The binder studied here covers a mostly helical face of its target, a patch where positively charged side chains stand among greasy ones. The target is a ParE-like toxin domain-containing protein from the Patescibacteria group, annotated as the toxin half of a type II bacterial toxin-antitoxin system. The binder is a nanobody, a single antibody domain that reaches its target mainly through three loops: CDR1, CDR2 and CDR3. Every structure and every verdict on binding below comes from computation on predicted complexes; nothing was measured in a laboratory.

Target sequence: MSEPENASYQIVTIPVSRQALKKLPLRIRKHLISAMEILKTDPYQTEELQPPWSGFRSLHSKYQNTQYRIVYEVDKTNSRVIIRYAATRENFYRDLRHLHLKPLVKNETSG

Starting nanobody sequence: QVQLVESGGGLVQPGGSLRLSCAASGFDLDDSIMGWYRQAPGKQRELVARFIDDDLRRYADSVKGRFTISGDNAKNTVYLQMNSLKPEDTAVYYCNARLFYDDSVFGSDQYWGQGTQVTVSS

Predicted structure:
Amino acid sequence: MSEPENASYQIVTIPVSRQALKKLPLRIRKHLISAMEILKTDPYQTEELQPPWSGFRSLHSKYQNTQYRIVYEVDKTNSRVIIRYAATRENFYRDLRHLHLKPLVKNETSG
Amino acid sequence: QVQLVESGGGLVQPGGSLRLSCAASGFDLDDSIMGWYRQAPGKQRELVARFIDDDLRRYADSVKGRFTISGDNAKNTVYLQMNSLKPEDTAVYYCNARLFYDDSVFGSDQYWGQGTQVTVSS
Repeated sequence: MSEPENASYQIVTIPVSRQALKKLPLRIRKHLISAMEILKTDPYQTEELQPPWSGFRSLHSKYQNTQYRIVYEVDKTNSRVIIRYAATRENFYRDLRHLHLKPLVKNETSG
Repeated sequence: QVQLVESGGGLVQPGGSLRLSCAASGFDLDDSIMGWYRQAPGKQRELVARFIDDDLRRYADSVKGRFTISGDNAKNTVYLQMNSLKPEDTAVYYCNARLFYDDSVFGSDQYWGQGTQVTVSS
């Protein structure tokens, strides 16, 4: 796997996803960060979420019998993968509903 | 002070083996993501292998099945066992560390060793 020369996308976070990742023990965070590396070259190979979260994708990763989900958007214009949230599978959809997730990719103006 | 010191490079015939070592100081391996990169003359540096922990290791396609990365927390050292070496493996091999010492989720710094030369030639 040759990552530096083949990477097309930069992975970025927003405040919510940064906090979600920081709450994870470092061992788990390292596993998720490693799993995210594929997103730098092929961010579209993952599962697209069902409505009402159309346009978002989910990366699945398992560590020590716990399944984790990372939700993200692809900003093709700026070559970015925007990590929107991370949680265990058990809490994932409950947490997404509370976040009132809205796409950031188009020229959205923050109010 | 963070230091990475590579050793174990040398001249070897095709089909031979070498074991590279990267002795780390100034941090624990458990607090890092470690990697081996290589750079051949006239080429860009490329990832060879990444050690996240004993349960998760990543390899470039060109070395899968031939190279093994491992870590030894007691010695604070990461190894690259290189088997079935080919002339195209000739390069300077560098150890790399990503550390998580600040508010950065992904690790904000990368540290590099001096490199060790591996030459595969008959």

Residues are numbered sequentially along each chain. In the starting model, CDR1 lies along the target's Lys30, with the backbones of the binder's Asp30 and Ser32 hydrogen-bonded to it and Ile33 resting against it. CDR2 reaches the target's Lys30, His31, Ser34 and Glu37 through the binder's Arg50, Ile52, Asp53, Leu56 and Arg58. CDR3 supplies the greasy contacts: the binder's Phe100 sits against Leu26, Lys30 and Ile33, Val105 against Arg18, Leu21 and Lys22, and Phe106 against Ile11, Thr13, Ile33 and Met36. This design is the first baseline. Each round tries a mutation on the current baseline, and a mutation is carried forward only if the result ranks higher.

### Round 1: aspartate 30 to glutamate

This CDR1 mutation lowers predicted affinity, so the baseline stays as it is. Asp30 touches the target's Lys30 through its backbone, and Glu30 keeps that hydrogen bond. The change shows up elsewhere: the modelled pose shifts, and the binder's Arg58 loses its hydrogen bond to the backbone of the target's Ser34. Both side chains are negatively charged, so the extra length of glutamate is the likelier cause, though the contacts don't prove it.

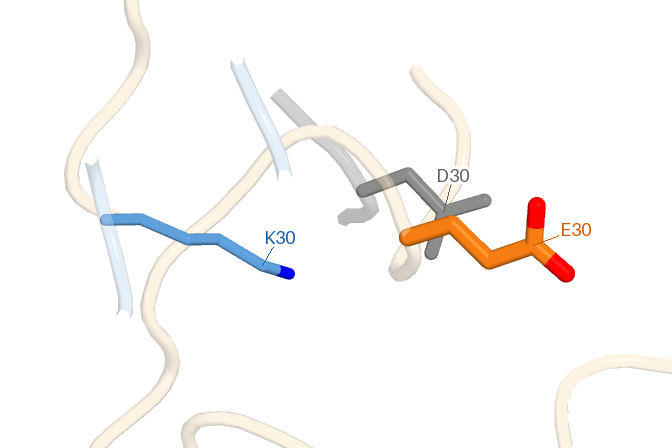
Aspartate 30 to glutamate beside the target's Lys30, with the old side chain in gray, the new one in orange and the target residue in blue. Dashes in these pictures mark polar contacts in a single prediction; the text goes by what most predictions agree on, which may be fewer bonds.

### Round 2: aspartate 103 to arginine

With arginine at this CDR3 position, the design ranks far lower, and the mutation is dropped. Asp103 makes only slight contact with the target's Lys22. Arg103 gains a backbone hydrogen bond to that same lysine, yet the computed result is much poorer. A probable reason is charge: a negative side chain near a lysine has been replaced by a positive one. An added hydrogen bond doesn't guarantee a better interface.

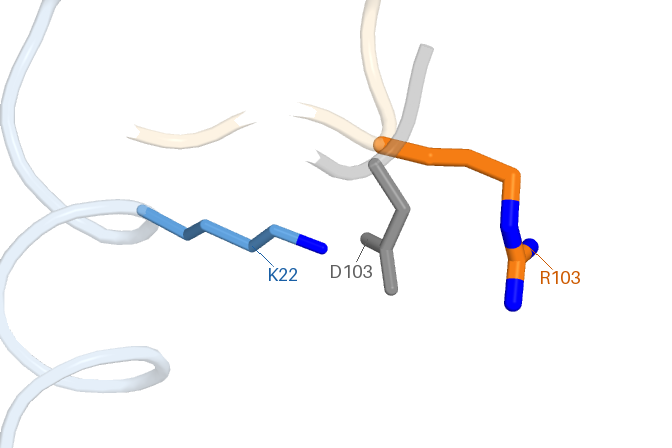
Aspartate 103 to arginine, shown with the target's Lys22.

### Round 3: tyrosine 59 to serine

Computed binding goes down with this mutation near the end of CDR2, and the baseline is kept. Neither Tyr59 nor Ser59 holds a steady contact with the target, so the interface itself doesn't explain the drop. Serine is far smaller and has no aromatic ring, so the loss may come from weaker support within the nanobody, but that is only an inference.

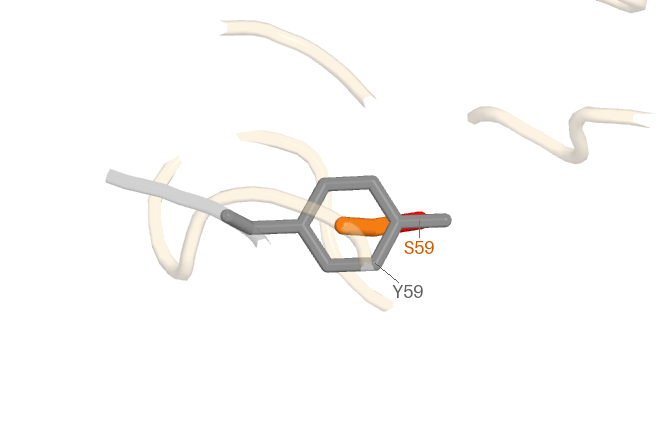
Tyrosine 59 to serine, at a position with no target residue close enough to draw.

### Round 4: tyrosine 101 to histidine

Here the modelled interaction gets stronger, and His101 joins the baseline. Tyr101, in CDR3, has no steady target contact, and His101 adds only a slight one with the target's Arg29. The larger changes are in CDR1 as the pose shifts. The binder's Asp30 now rests against the target's Arg27 and forms a salt bridge with it, and Asp31 settles on Leu26. In exchange, Arg58 loses its hydrogen bond to Ser34, Phe100 leaves Leu26, and the binder's Arg98 is no longer crowded against the like-charged Lys40. The smaller histidine may permit this new arrangement, whose opposite charges fit together well.

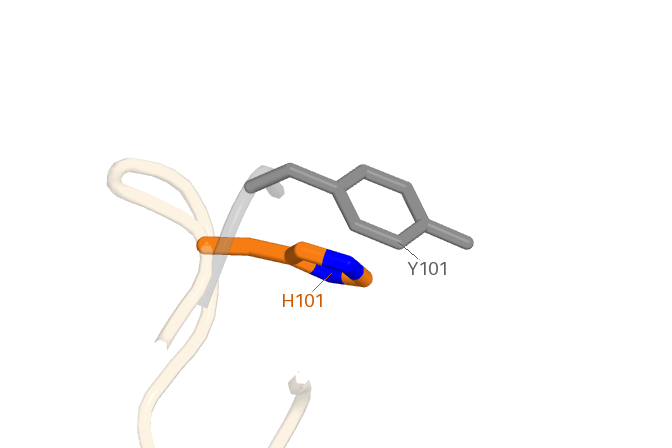
Tyrosine 101 to histidine, with no target residue close enough to draw.

### Round 5: aspartate 31 to asparagine

Predicted affinity is far lower, and Asp31 stays. In the baseline this CDR1 residue rests on the target's Leu26 and forms a salt bridge with Arg27. Asn31 keeps the first contact but, having no charge, cannot keep the second. The pose shifts too: the binder's Asp30 loses its own contacts with Arg27, and Asp55 in CDR2 gives up its hydrogen bond to the backbone of the target's Gln64. Phe100 regains Leu26, which doesn't make up for the rest. Loss of negative charge beside an arginine is the likeliest reason.

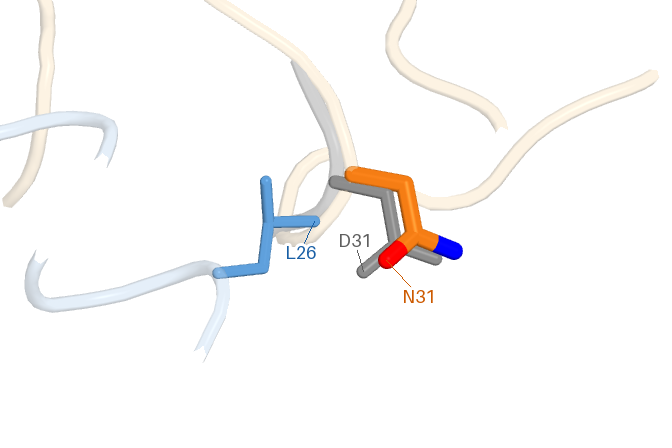
Aspartate 31 to asparagine, shown with the target's Leu26.

### Round 6: isoleucine 52 to leucine

The leucine version ranks lower, so isoleucine remains in the baseline. In CDR2, Ile52 hydrogen-bonds to the target's Lys30 through its backbone and rests against Lys30 and Ser34. Leu52 keeps everything except the contact with Ser34. Around it the pose moves: Phe100, Phe106 and Asp55 each gain a contact, while Asp30 loses its contacts with Arg27 and Asp31 comes away from Leu26. The two side chains are equally greasy and similar in size, so their different branching may be what matters here.

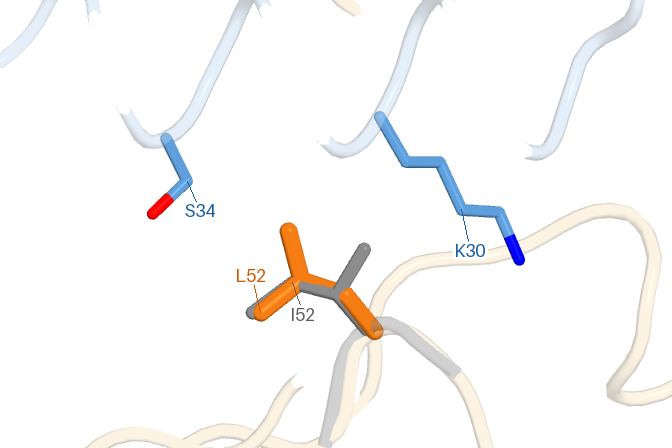
Isoleucine 52 to leucine, shown with the target's Lys30 and Ser34.

### Round 7: isoleucine 33 to valine

This trim in CDR1 sends computed binding up, and Val33 joins His101 in the baseline. Like Ile33 before it, Val33 rests against the target's Lys30. Elsewhere, the backbone of His101 gains a hydrogen bond to the target's Arg29, while the binder's Arg50 loses its salt bridge with Glu37. Valine is slightly smaller but just as greasy, so it may fill the same space with less crowding. The contacts alone don't settle the matter, since one is gained and one lost.

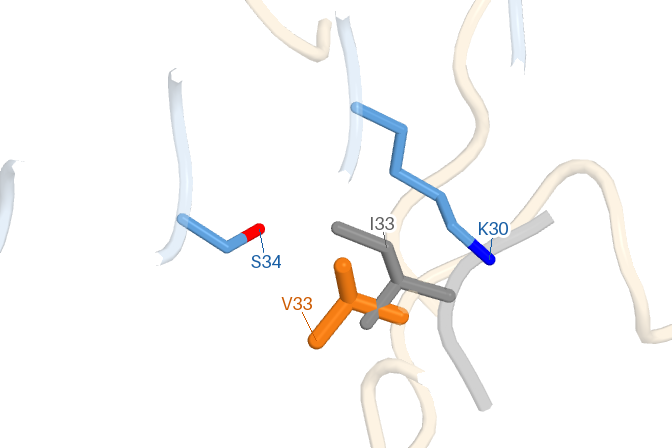
Isoleucine 33 to valine, shown with the target's Lys30 and Ser34.

### Round 8: aspartate 102 to leucine

The modelled interaction becomes far weaker, and the mutation is not kept. Asp102, in CDR3, lies at the edge of contact with the target's Leu26 and Arg29. Leu102 stays about as close and comes near Lys22 as well. Meanwhile the binder's Asp28 loses a salt bridge with Arg27, and the backbone of His101 loses its hydrogen bond to Arg29. Leucine removes a negative charge from a strongly positive neighbourhood, which plausibly costs more than its greasy surface returns.

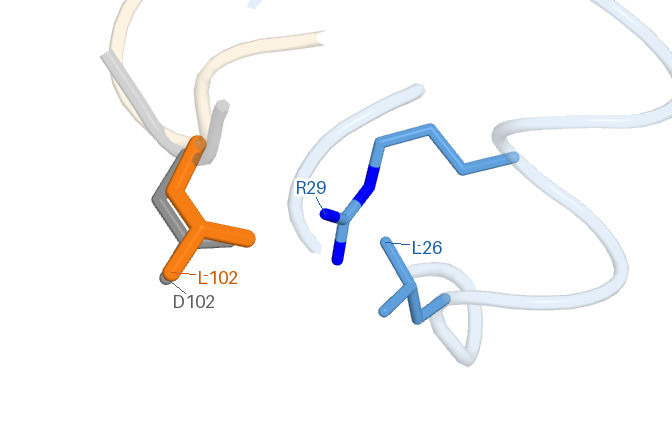
Aspartate 102 to leucine, shown with the target's Leu26 and Arg29.

### Round 9: phenylalanine 106 to isoleucine

With isoleucine here, the design ranks far lower, so Phe106 is retained. In the baseline this CDR3 ring rests against the target's Thr13 and Ile33. Ile106 turns instead to Ile11, touching it and pairing with it backbone to backbone. As the pose shifts, Val105 leaves Arg18 and Leu21, and His101 loses its backbone hydrogen bond to Arg29. Isoleucine is greasy but smaller and not aromatic, so it probably cannot fill the space the ring occupies.

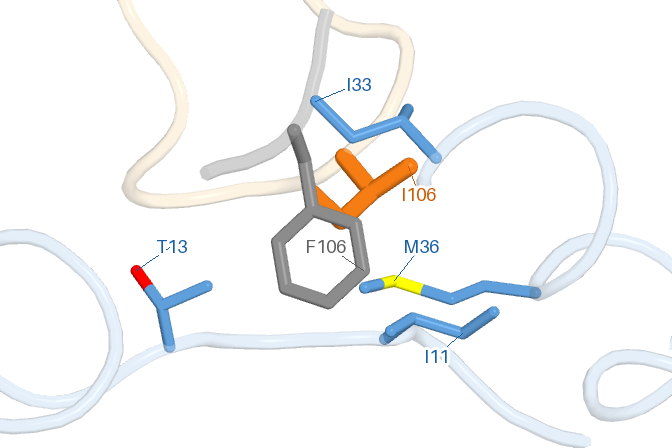
Phenylalanine 106 to isoleucine, shown with the target's Ile11, Thr13, Ile33 and Met36.

### Round 10: aspartate 30 to glutamate

This mutation returns on the newer baseline, and predicted affinity is essentially unchanged, so aspartate stays. Asp30 now rests against the target's Arg27, forms a salt bridge with it, and hydrogen-bonds to Lys30 through its backbone. Glu30 reproduces all three contacts. Both residues carry the negative charge that Arg27 favors, which probably explains the tie. The lower ranking of the same swap in round 1 came from a different pose, one without the Arg27 contacts, so a mutation's effect depends on the design around it.

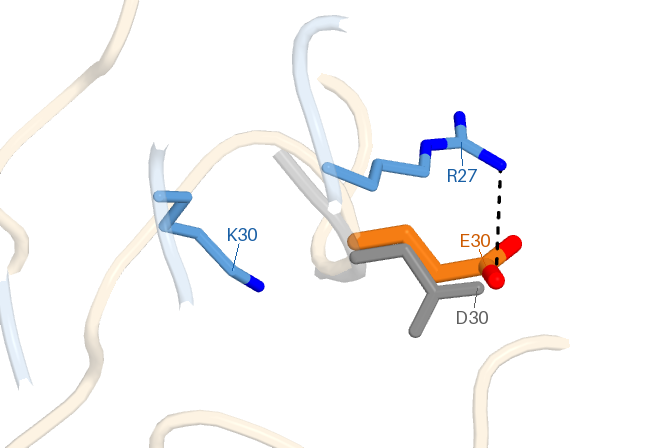
Aspartate 30 to glutamate on the newer baseline, shown with the target's Arg27 and Lys30.

### Round 11: serine 32 to alanine

Computed binding barely moves, and the baseline keeps its serine. Ser32, in CDR1, meets the target's Lys30 through a backbone hydrogen bond, and Ala32 makes the same bond. Alanine lacks only the side-chain hydroxyl, and that group has no listed contact with the target. The likely reading is that the backbone does the work here.

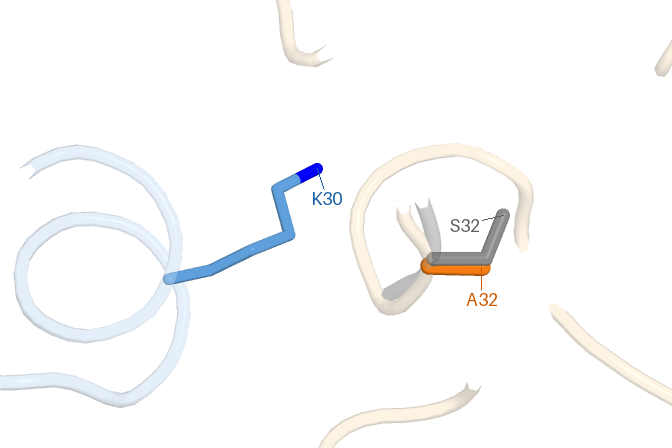
Serine 32 to alanine, shown with the target's Lys30.

### Round 12: leucine 56 to threonine

The threonine version ranks far lower, and Leu56 remains. In CDR2, Leu56 rests against the target's His31, Ser34 and Ala35; Thr56 holds on to His31 alone. Other contacts go as well: Asp28 loses its salt bridge with Arg27, Asp53 no longer rests on His31, and Val105 leaves Ile33. Phe106 does gain Ile11. Threonine is shorter and more polar than leucine, so it probably covers this patch poorly.

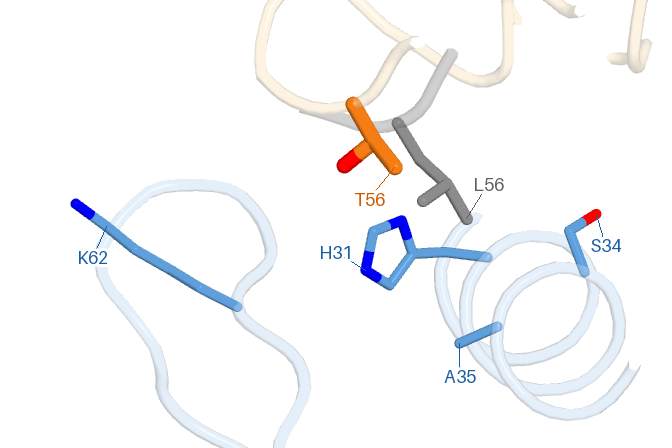
Leucine 56 to threonine, shown with the target's His31, Ser34, Ala35 and Lys62.

### Round 13: phenylalanine 100 to aspartate

Predicted affinity falls steeply, and the mutation is rejected. Phe100, in CDR3, rests against the target's Lys30 and Ile33. With Asp100 the model no longer settles on a reliable arrangement of the two proteins, so there are no new contacts to interpret. A negative charge might seem welcome near Lys30, but aspartate is small and polar and cannot replace a large greasy ring against Ile33. That is the likeliest reason for the loss.

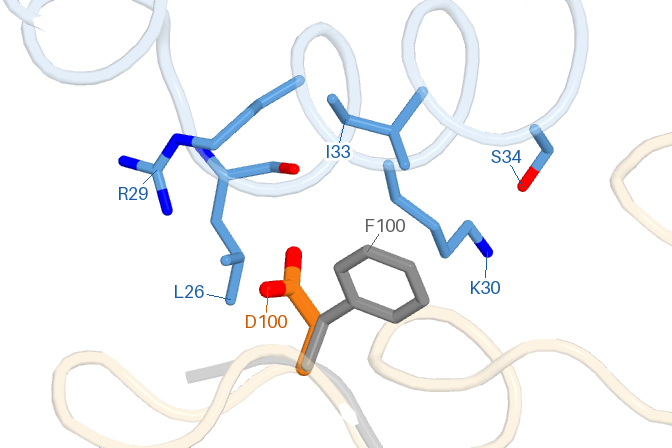
Phenylalanine 100 to aspartate, shown with the target's Leu26, Arg29, Lys30, Ile33 and Ser34.

### Round 14: aspartate 53 to asparagine

This CDR2 mutation leaves the design ranked about level with the baseline, which is kept. Asp53 hydrogen-bonds to the target's His31 and rests against His31 and Tyr63. Asn53 keeps the hydrogen bond and the Tyr63 contact but no longer rests on His31, and Val105 leaves Ile33. Asparagine is nearly the same size and still polar, so the negative charge appears to matter little at this spot.

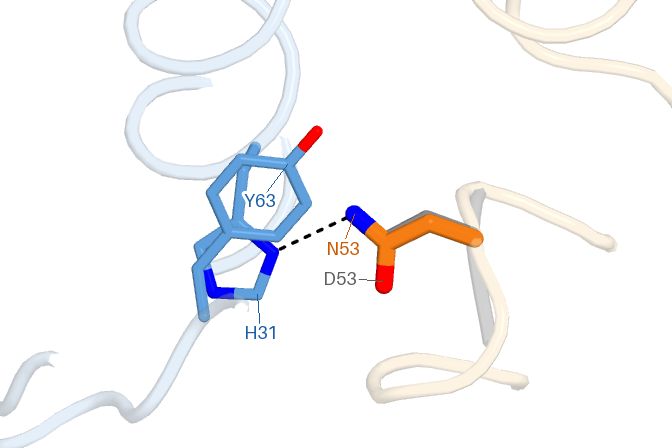
Aspartate 53 to asparagine, shown with the target's His31 and Tyr63.

### Round 15: leucine 56 to valine

The modelled interaction gets far weaker, and leucine stays once more. Val56 keeps the target's His31 but loses Ser34 and Ala35, just as threonine did. This happens despite apparent gains: Arg98 forms a salt bridge with Glu37, Asp102 forms one with Arg29, and Phe106 reaches Ile11. The backbone of His101 loses its bond to Arg29. Valine is greasy, so polarity can't be the whole story; the shorter side chain is the feature it shares with threonine.

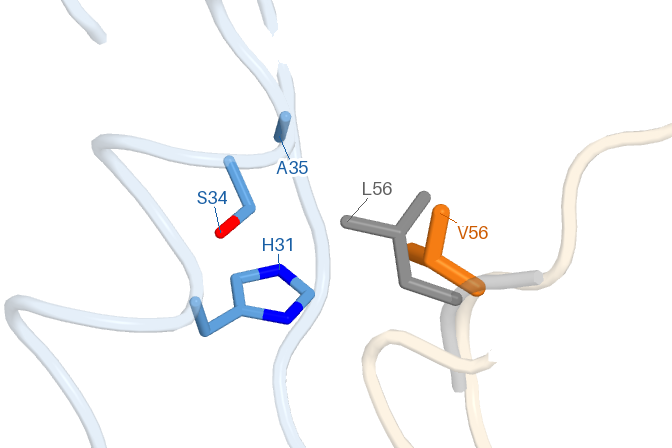
Leucine 56 to valine, shown with the target's His31, Ser34 and Ala35.

### Round 16: arginine 50 to methionine

Computed binding goes down sharply, so Arg50 is kept. This is a puzzling result, because Arg50, in CDR2, has no steady target contact in the current baseline. The Met50 version gives no dependable pose, so its contacts can't be compared. Methionine removes a positive charge, which may matter near the target's Glu37 or within the nanobody, but the contacts don't decide between these.

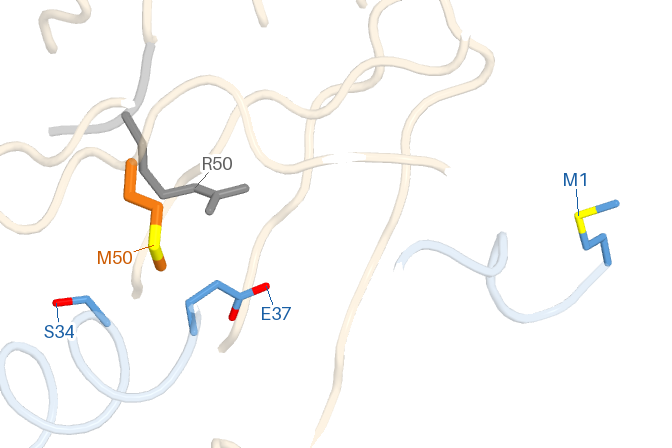
Arginine 50 to methionine, shown with the target's Met1, Ser34 and Glu37.

### Round 17: phenylalanine 106 to leucine

Leucine at this CDR3 position ranks far lower, and the baseline is unchanged. Phe106 rests against the target's Thr13 and Ile33, whereas the Leu106 model yields no trustworthy placement of the binder. Leucine, like the isoleucine of round 9, is greasy but lacks the flat aromatic ring. Greasiness alone therefore seems insufficient here.

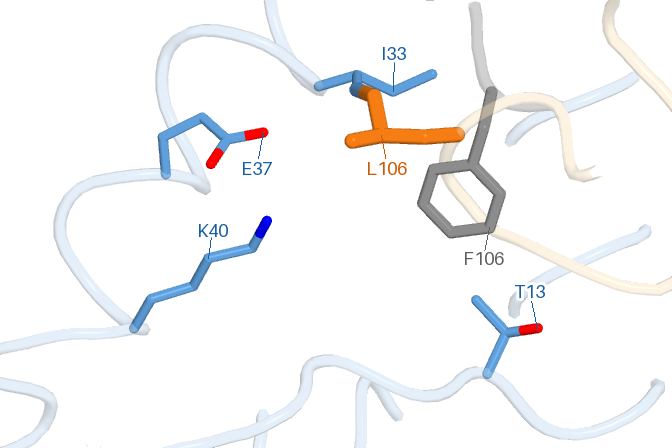
Phenylalanine 106 to leucine, shown with the target's Thr13, Ile33, Glu37 and Lys40.

### Round 18: histidine 101 to leucine

Predicted affinity is far lower, and His101 stays. Its listed contact is a hydrogen bond from its backbone to the target's Arg29. Any residue could in principle offer a similar bond, yet with Leu101 the prediction loses confidence in how the partners fit together. Leucine is neither polar nor aromatic, which may suit this position badly, though the contacts can't show why the effect is so large.

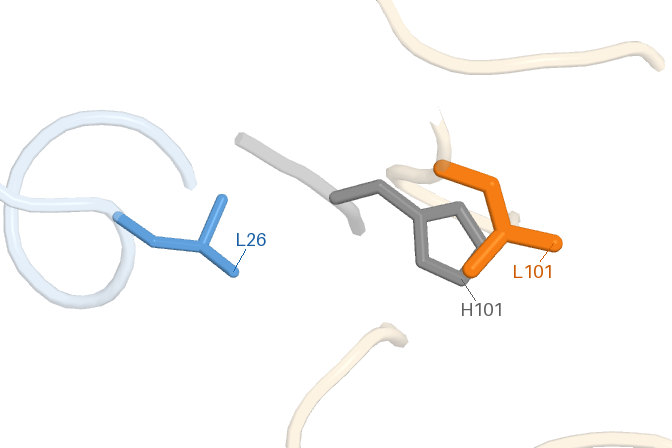
Histidine 101 to leucine, shown with the target's Leu26.

### Round 19: tyrosine 59 to phenylalanine

The design ranks about the same as the baseline, which keeps its tyrosine. Neither Tyr59 nor Phe59 has a steady contact with the target. Phenylalanine differs from tyrosine only in lacking the hydroxyl group, so that group seems dispensable. Set beside the loss with serine in round 3, this suggests that the aromatic ring is the useful part, probably as support for the binder itself.

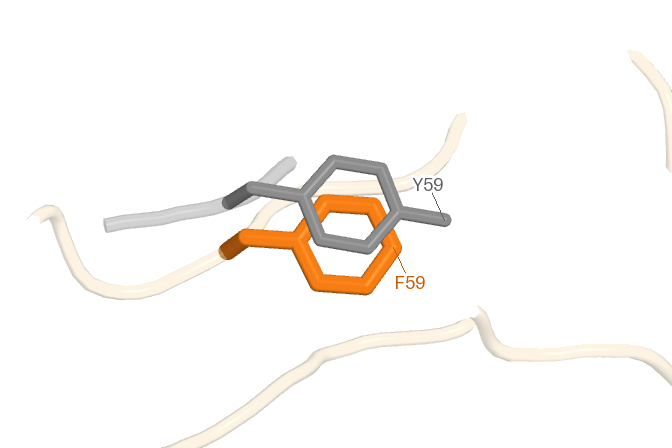
Tyrosine 59 to phenylalanine, at a position with no target residue close enough to draw.

### The best design and what this target wants

The best design carries two mutations, tyrosine 101 to histidine and isoleucine 33 to valine. It ranks far higher than the starting nanobody, and its predicted interface is confident.

Final nanobody sequence: QVQLVESGGGLVQPGGSLRLSCAASGFDLDDSVMGWYRQAPGKQRELVARFIDDDLRRYADSVKGRFTISGDNAKNTVYLQMNSLKPEDTAVYYCNARLFHDDSVFGSDQYWGQGTQVTVSS

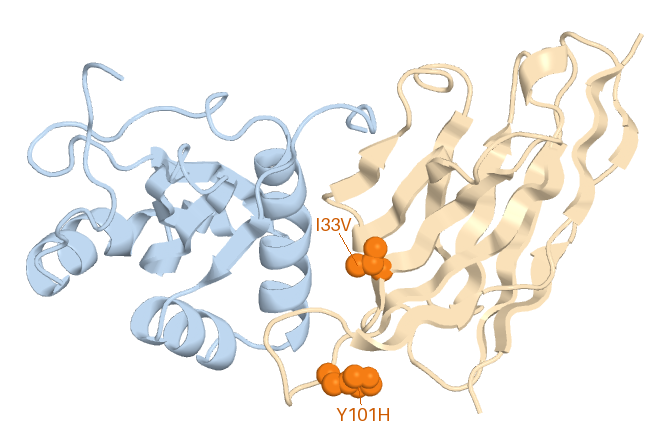
The whole final complex, with the target in pale blue, the binder in pale orange, and the side chains that differ from the start as orange spheres.

The predictions favor a binder that answers this surface in two ways: negative charge over its positive residues, and well-fitted greasy side chains over its helical face.

The charge belongs mainly in CDR1. Asp28, Asp30 and Asp31 all form modelled salt bridges with the target's Arg27. Position 31 appears to need its charge, while position 30 accepts glutamate once the pose brings it to Arg27. In CDR3, positions 102 and 103 also favor aspartate over the replacements tried, leucine and arginine, near Arg29 and Lys22. Not every acid is essential, however, since asparagine serves about as well at position 53.

The greasy contacts are demanding about size and shape. Position 106 favors phenylalanine over both isoleucine and leucine, and position 100 does not tolerate aspartate in place of its ring. Position 56 wants the reach of leucine to cover Ser34 and Ala35. Position 52 prefers isoleucine to leucine, and position 33 prefers valine to isoleucine. Val105 touches several target residues but was never varied, so its importance is untested.

Some positions matter without an obvious contact. Arg50 is best left alone, position 59 seems to want an aromatic ring, and position 101 favors histidine over both tyrosine and leucine, for reasons that remain partly unclear. At Ser32, where the backbone makes the contact, the side chain can be trimmed at little predicted cost.

The things to avoid are added positive charge near Lys22, loss of the acids facing Arg27 and Arg29, and shortened or reshaped greasy side chains at the centre of the interface. It is also unwise to judge a mutation by counting new contacts: several variants gain hydrogen bonds or salt bridges and still rank far lower.